Researcher: The target is a type VI secretion lipoprotein of the VC_A0113 family, from Desulfocurvibacter africanus: MASYSIPIWFFLLPLIVGCGGKSGSVIWSHAKDAISLEIVADGSLNQYAGEPHTLALCVHQLSDPDKFGELSGTPSGVLALLKCDSFDASVSGYRRIVAQPGEQKILFLDRAENARFIGISAGYYNVNPAQATRLFEIPIDEHKQGYIPFFRDTVRQPGRLKINLLLDPQEIQDVGGD

The starting design is a 64-residue minibinder: MQILLEIDKEKAEKYGLKYDPENKTFYFEYKGEDFDVIEDDGKFYVQAFGYTKEELEELFKDVQ

The two are predicted to dock like this:
């Protein structure tokens, strides 16, 4: 007769474990003007042969950052990025832009479907890979959706991204506190 | 090493500046070689790799 007292709270313990139910997947959809790119170019931008010069950049939108990171590691890899094309299946979009010495401008880009990262490469005449590329992660936002109380789902979706791109004479400035 | 040279769109059209609608890019077949062309704010730039500034300017003198 050892089982006349099973604590009632012992059967209630598993209910707390179920509190972790959440919507997990992100819908990586296209979104108009979801990326803002502010460009501030130094007056001595891309200096060579004693003069500042126009700088070409490529903005890649990427589903996966690994190939961009690999290419960013060498001068020849950066030149491949600057062709501004689909270098592999991770590229969801790309756009050529230029910056003039002393120019300040803001661009709005549509976020491509499946884009999770933004890779930027700058075509300085004297290429240094560590100084010529930057990688940004697109943020994920969460919110509740649904008309029916108690049945609203948590929705995770890509958020807006603001990039401040400061272009020094020979490099992209590290704005992250380096 | 990348170099950009500004070109005159109308002159380049006489020498074969074309738009690729699939890739939404311009290109220029000139003297048997293809060159990518960047458009920004109504200005057009030929993009070249491995040229000096003097070589590029001489090569494209008729479209500047």
């Amino acid at each position: 007769m050892a089982s006349y007292s099973i604590p009632i709270w012992f059967f209630l313990l598993p209910l707390i474990v179920g509190c972790g139910g959440k919507s997990g997947s992100v819908i990586w959809s296209h979104a108009k003007d979801a990326i803002s790119l502010e460009i501030v170019a130094d007056g001595s931008l891309n200096q060579y042969a004693g003069e500042p010069h126009t700088l070409a950049l490529c903005v890649h939108q990427l589903s996966d950052p690994d190939k961009f990171g690999e290419l960013s590691g060498t001068p020849s890899g950066v030149l491949a990025l600057l062709k501004c094309d689909s270098f592999d299946a991770s590229v969801s979009g790309y756009r050529r832009i230029v910056a003039q010495p002393g120019e300040q401008k803001i661009l709005f880009l549509d976020r491509a479907e499946n884009a999770r990262f933004i890779g930027i490469s700058a075509g300085y005449y004297n290429v240094n890979p560590a100084q010529a590329t930057r990688l940004f992660e697109i943020p994920i936002d969460e919110h509740k959706q649904g008309y029916i109380p108690f049945f609203r789902d948590t929705v995770r979706q890509p958020g807006r991204l603001k990039i401040n791109l400061l272009l020094d004479p020979q490099e992209i400035q590290d704005v992250g506190g380096d | 090493m990348q170099i950009l040279l500004e070109i005159d769109k109308e002159k380049a059209e006489k020498y074969g500046l074309k738009y690729d609608p699939e890739n939404k890019t311009f290109y220029f077949e000139y003297k048997g070689e293809d060159f990518d062309v960047i458009e920004d704010d109504g200005k057009f730039y030929v993009q070249a790799f491995g040229y000096t500034k003097e070589e590029l300017e001489e090569l494209f003198k008729d479209v500047q």

What does the site look like?

Modeller: The target offers strands bearing Ala56, Arg96, Val98 and Lys105, a helical patch of Leu79, Leu82 and Lys83, and loops bearing Thr54, Gly123 and Tyr125. The binder's first three residues lie against Gly123 and Tyr125, its Leu4 rests on Thr54 and Ala56, and its Phe49 covers the helical patch. Binder Asp36, Asp40 and Lys53 form salt bridges with target Arg96, Lys105 and Glu51, respectively.

All structures and outcomes here are computed, not measured. Each trial mutates the parent, the best binder so far.

Researcher: How does Gln2Leu look for binding?

Modeller: Promising: predicted binding improves. In the binder's first strand, Gln2 hydrogen-bonds to the backbone of target Gly123. Leucine gives that up but still packs there, and its backbone bonds to that of target Tyr125. Binder Val37 and Asp40 gain bonds to the target's backbone, and Asp36 switches from target Arg96 to Lys83. The benefit may come from this broader settling. This becomes the parent.

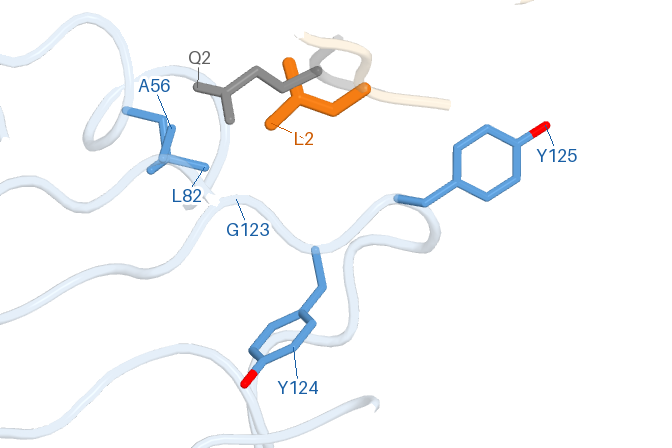
Gln2Leu near target Gly123 and Tyr125, with the old side chain gray, the new one orange and target residues blue. Only one of the repeated predictions is pictured each time, with dashes for its possible hydrogen bonds; some don't hold up in repeat predictions, and the text doesn't count them.

Researcher: Does the variant with Leu2Pro and Phe49Arg bind less well than the parent?

Modeller: Yes, less well in the prediction. Proline, which has no amide hydrogen to donate, loses the backbone bond to target Tyr125 and moves onto Leu79. Arg49, in the fifth strand, keeps the contact with Leu79 but brings charge to a largely greasy patch. Either could be costly, and the parent stays.

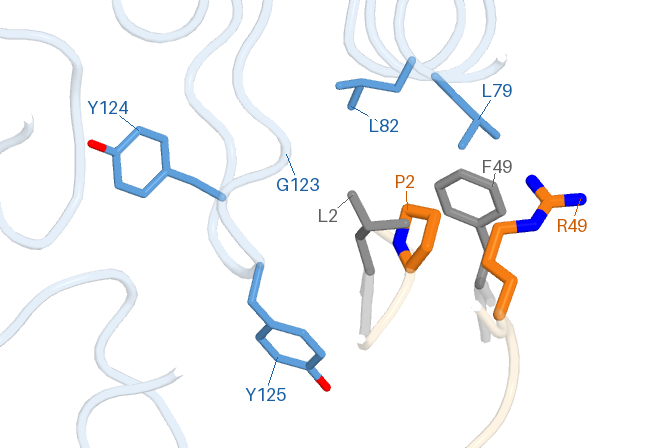
Leu2Pro and Phe49Arg near target Leu79, Leu82 and Tyr125.

Researcher: Would ordering Met1Phe, Asp36Gln and Asp40Asn together give me a better binder?

Modeller: No, a worse one is predicted. Phe1 adds contact with target Asn126, and Gln36 bonds to the backbone of target Leu82. But neutralizing both fourth-strand aspartates removes the salt bridges to target Lys83 and Lys105, which plausibly outweighs those gains.

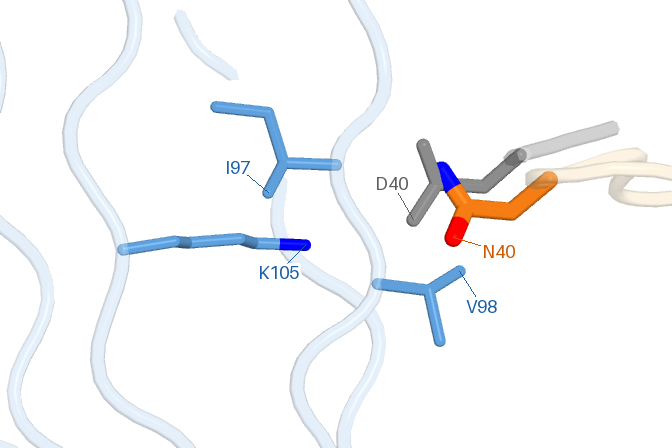
Asp40Asn near target Ile97, Val98 and Lys105.

Researcher: Which direction does binding move with Leu4Pro and Phe26Gly?

Modeller: Sharply downward in the prediction, with no reliable placement on the target. In the parent, Leu4 packs against target Thr54 and Ala56, while Phe26 only grazes Arg96. Proline and glycine both suit strands poorly, so the binder's own sheet may suffer.

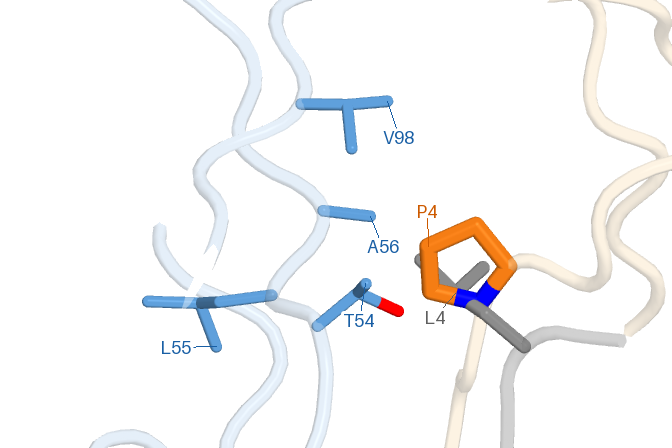
Leu4Pro near target Thr54, Ala56 and Val98.

Researcher: How do Leu2Ile, Val37Ala and Gln47Asn look?

Modeller: Very poor; predicted binding collapses and the binder's position becomes uncertain. All three sites make hydrogen bonds in the parent, to target Tyr125, Arg96 and Leu82 respectively. Asparagine may be too short to reach Leu82, and alanine favors strands less than valine, but their effects can't be separated.

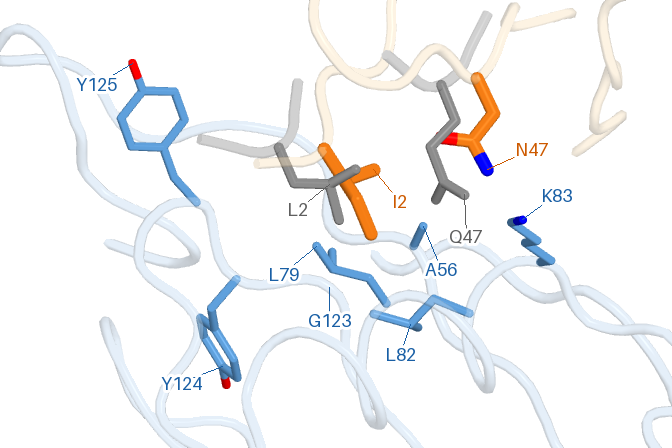
Leu2Ile and Gln47Asn near target Leu82, Gly123 and Tyr125.

Researcher: Does the Leu2Val variant bind less well than the parent?

Modeller: No, it is expected to bind about as well. Valine keeps both the packing on target Gly123 and the backbone bond to Tyr125, so leucine's extra length seems dispensable here. The parent keeps leucine.

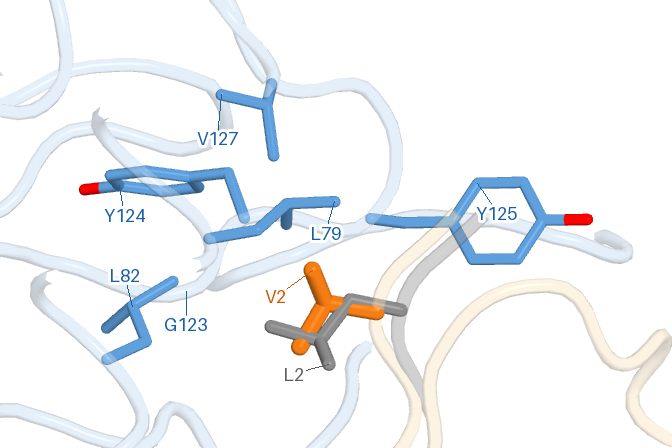
Leu2Val near target Gly123 and Tyr125.

Researcher: Would Thr25Ile, Glu29His and Tyr45Trp give me a better binder?

Modeller: Yes, a better one by prediction. In the third strand, Ile25 loses threonine's hydrogen bond to target Arg96 but still packs against it, and position 29 has no lasting contact either way. In the fifth, Trp45 stays on target Val98 while losing tyrosine's contacts with Thr54 and Gln100. Binder Leu4 also reaches Val98 and Asn23 bonds to Arg96, though Leu2 leaves Tyr125 for target Leu82. Nonpolar packing around Val98 may help, but no single mutation can take the credit. All three carry forward.

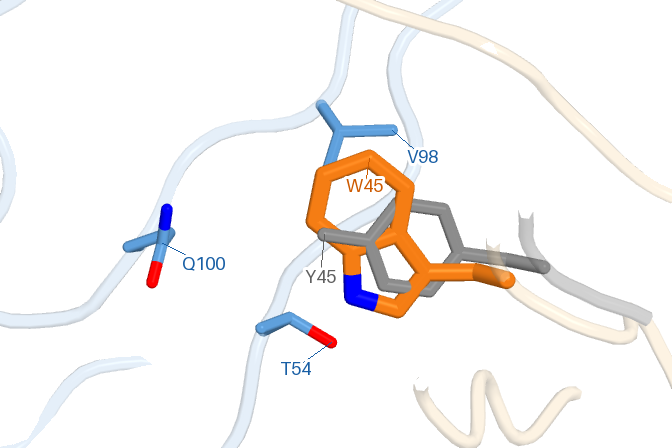
Tyr45Trp near target Thr54, Val98 and Gln100.

Researcher: Which way does binding move with Ile25Trp, Gln47Val and Lys53Ser?

Modeller: Steeply downward in the model, and the binder shifts. Trp25 loses isoleucine's packing on target Arg96, perhaps through bulk, while position 47 makes only faint contact before and after. Ser53, in the binder's second helix, loses lysine's salt bridge to target Glu51 and its packing on target His53.

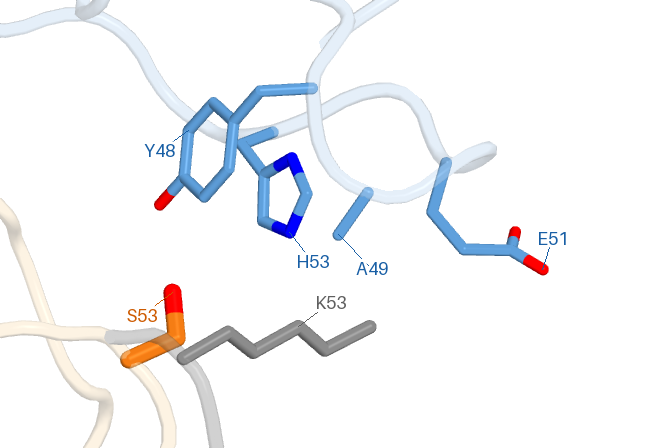
Lys53Ser near target Tyr48, Glu51 and His53.

Researcher: How do Leu2Val and Lys53Leu look?

Modeller: Poor; computed binding deteriorates. Position 2 moves from target Leu82 to Gly123. Leu53 cannot pair with target Glu51 and only brushes Tyr48 and His53. Since valine was neutral in an earlier parent, losing the lysine is the likelier cause.

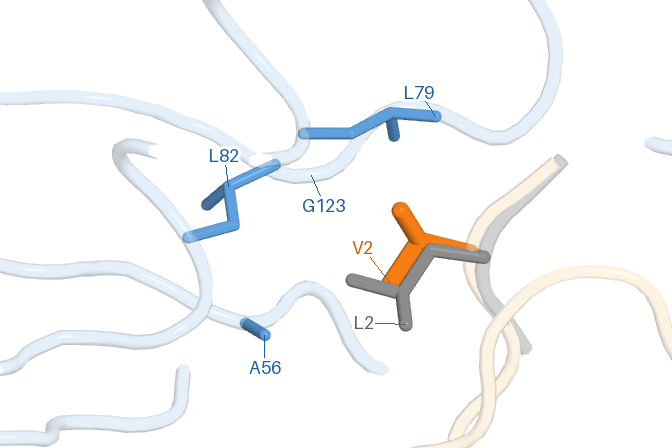
Leu2Val near target Leu82 and Gly123.

Researcher: Does Tyr15Lys bind less well than the parent?

Modeller: Yes, it is predicted to. Neither side chain at this first-helix position holds a contact with the target, yet binder Leu4 loses target Val98 and Asn23 loses its bond to Arg96. The effect looks indirect, and the contacts don't reveal its cause.

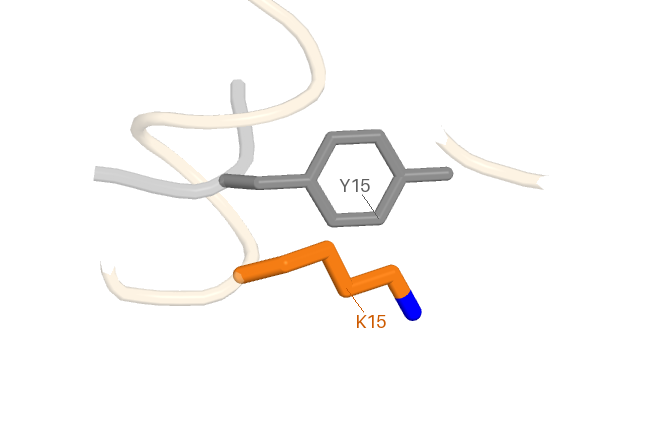
Tyr15Lys, with no target residue close enough to be drawn.

Researcher: Would ordering Asn23Ile with Gln47Val give me a better binder?

Modeller: No, the prediction is for a far worse one, with no dependable binding arrangement. The parent's Asn23 lies in a loop and makes a backbone hydrogen bond with target Arg96, and branched isoleucine may not suit that loop's shape. Val47 also appears in an earlier heavy loss, so it is suspect too.

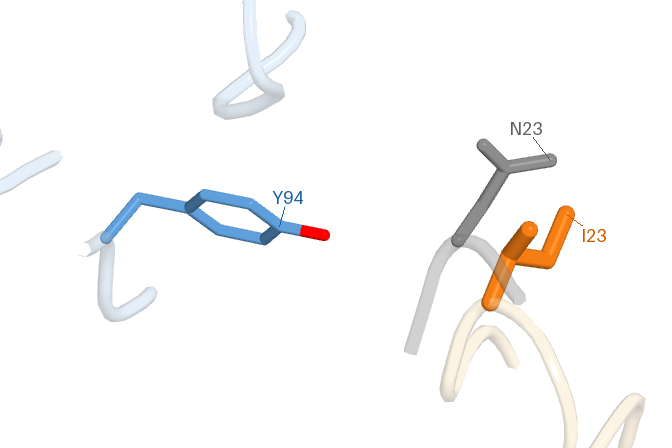
Asn23Ile near target Tyr94, with the variant laid onto the parent's pose.

Researcher: Where does binding go with Ile3Asp, Leu4Phe and Lys24Arg?

Modeller: Far downward in the prediction, leaving no trustworthy complex. In the parent, Ile3 packs on target Tyr48 and Tyr125, Leu4 on Ala56 and Val98, and Lys24 on Tyr94. Aspartate would put charge against aromatic rings, and phenylalanine may overfill leucine's space.

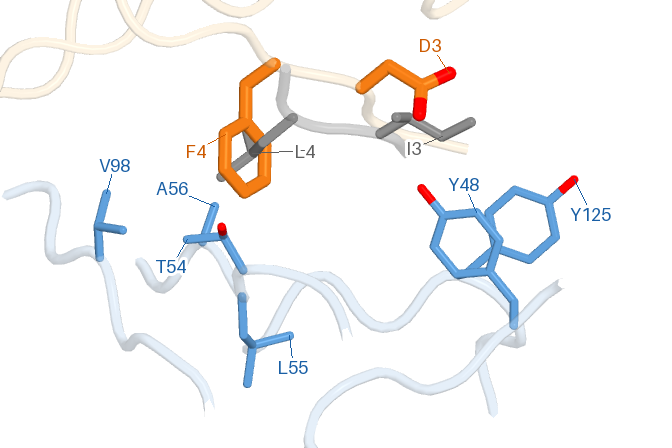
Leu4Phe and Ile3Asp near target Tyr48, Ala56, Val98 and Tyr125.

Researcher: How do Ile3Arg and Lys43Glu look?

Modeller: Very poor; modelled binding falls away and the binder has no convincing placement. Arginine puts a long, charged side chain where isoleucine meets the two target tyrosines. Lys43 only skims target Gln100, though reversing its charge could also matter.

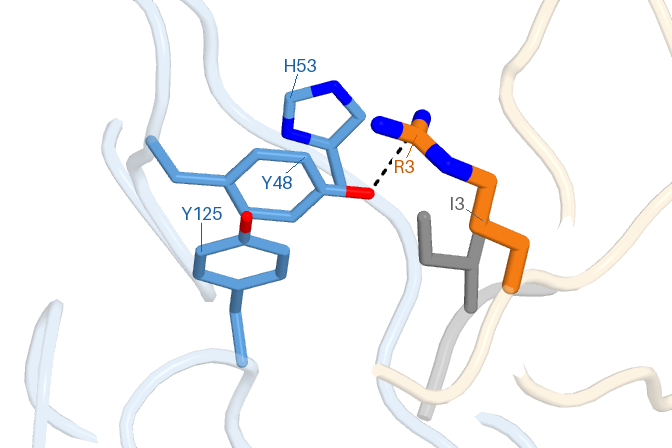
Ile3Arg near target Tyr48, His53 and Tyr125.

Researcher: Does the variant with Leu4Phe and Lys53Arg bind less well?

Modeller: Yes, far less well by prediction, again without a reliable pose. Arginine retains the charge that pairs with target Glu51, so suspicion falls more on phenylalanine crowding target Ala56 and Val98, although it is not tested alone.

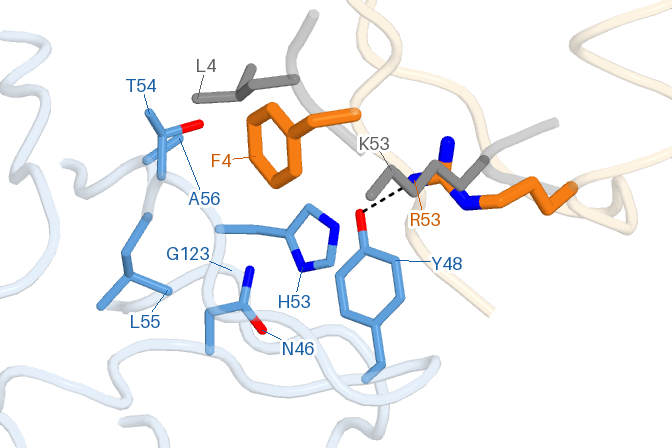
Leu4Phe and Lys53Arg near target His53, Thr54 and Ala56.

Researcher: Would Leu2Val with Tyr30Glu give me a better binder?

Modeller: Yes, a better binder is expected. Position 2 leaves target Leu82 for Gly123 and recovers the backbone bond to Tyr125. Binder Asp36 pairs with target Lys83 again, and Gln47 bonds to Leu82. Position 30, in the third strand, has no persistent contact before or after. Valine has now appeared in neutral, worse and better variants, so its value seems to depend on context. Both mutations join the parent.

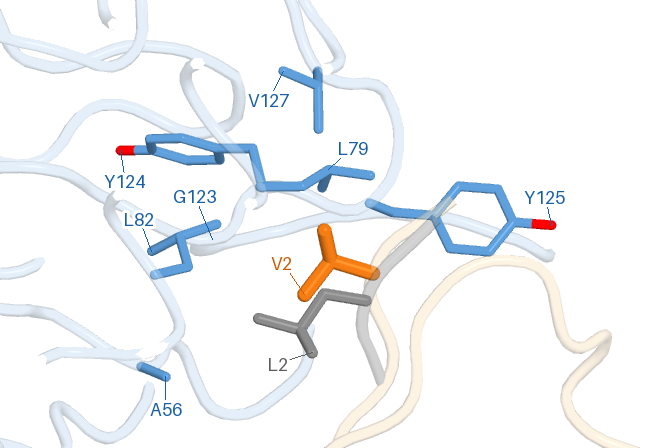
Leu2Val near target Leu82, Gly123 and Tyr125.

Researcher: Which direction does binding move with Ile3Thr and Glu13Lys?

Modeller: Upward in the prediction. Threonine only grazes target Tyr125, where isoleucine packed, and position 13 in the first helix has no steady contact as either residue. The contacts don't explain the gain, though threonine does keep a branched, uncharged side chain suited to a strand. Both carry forward.

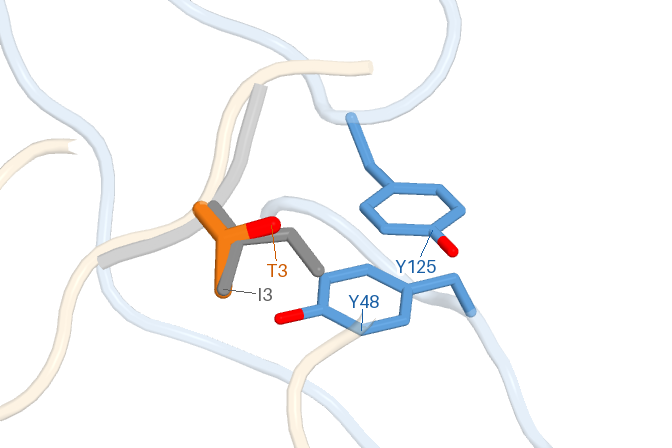
Ile3Thr near target Tyr48 and Tyr125.

Researcher: How do Leu4Phe, Asn23Phe and Lys53Phe look?

Modeller: Very poor; predicted binding drops steeply, with no credible docking. The parent's Leu4 nestles among target Thr54, Leu55, Ala56 and Val98, Asn23 now makes a backbone bond with target Tyr94, and Lys53 is barely in contact. Every variant with Phe4 has lost its pose, which suggests a size limit there.

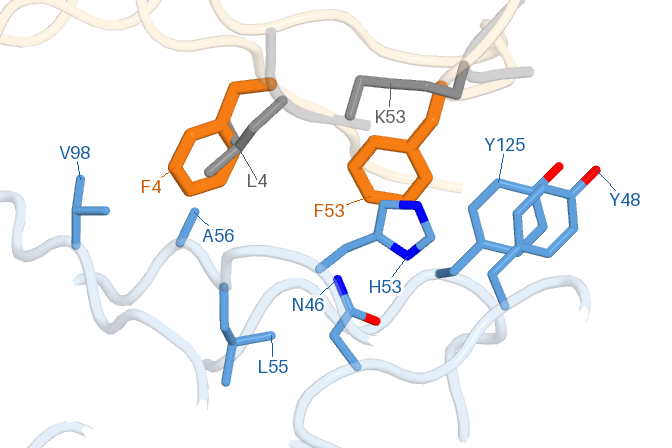
Leu4Phe and Lys53Phe near target His53, Leu55, Ala56 and Val98.

Researcher: Does the variant with Ile25Trp and Asp40Val bind less well?

Modeller: Yes, much less well in the model. Trp25 again loses the packing on target Arg96. Val40 still packs on target Ile97 and Val98, but cannot make aspartate's bond to the Val98 backbone or its salt bridge to Lys105. Binder Asp41 takes over that bridge, apparently without making up for the losses. The parent stays.

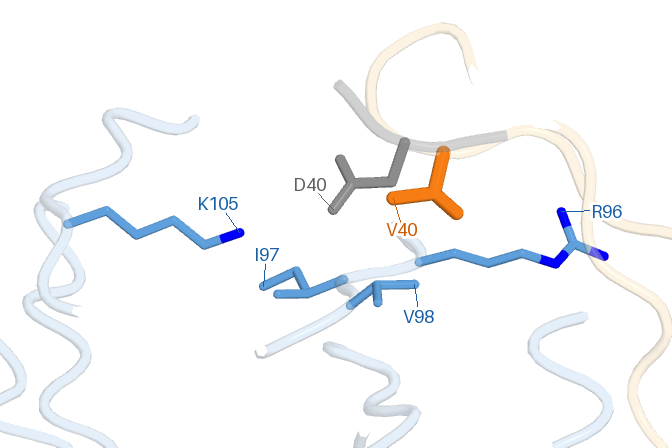
Asp40Val near target Ile97, Val98 and Lys105.

Researcher: Which design comes out best overall?

Modeller: The one combining Gln2Val, Ile3Thr, Glu13Lys, Thr25Ile, Glu29His, Tyr30Glu and Tyr45Trp. It is predicted to bind far better than the start, with a confidently modelled interface.

Its sequence is: MVTLLEIDKEKAKKYGLKYDPENKIFYFHEKGEDFDVIEDDGKFWVQAFGYTKEELEELFKDVQ

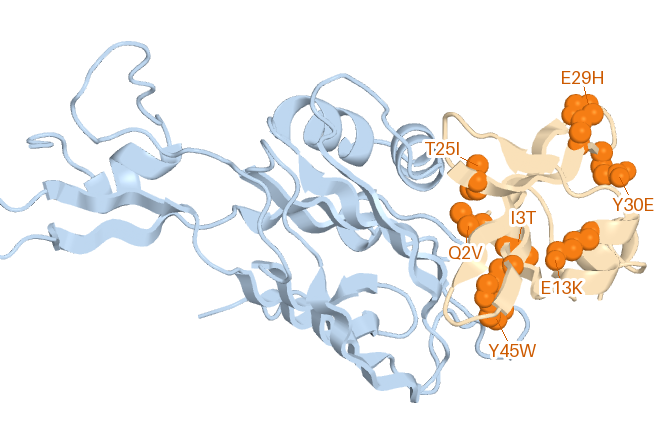
The final complex, with the target pale blue, the binder pale orange and side chains that differ from the start as orange spheres.

Researcher: So what does this target want from a binder?

Modeller: The predictions favor nonpolar packing around target Val98, supplied by binder Leu4, Ile38 and Trp45, with Ile25 against target Arg96 and Phe49 on the helical patch. They favor aspartates at binder positions 36 and 40, facing target Lys83 and Lys105. Hydrogen bonds complete the interface: from a compact residue such as valine at position 2 to target Tyr125, from Asn23 to target Tyr94, and from Gln47 to target Leu82.

They disfavor proline in the first strand, charge at position 3, aromatic bulk at 4 or 25, shorter side chains at 47, and replacing Asp40 or Lys53. Most of those warnings come from combined mutations, so they remain inferences. Positions away from the target also need care, since losing binder Tyr15 alone weakens predicted binding.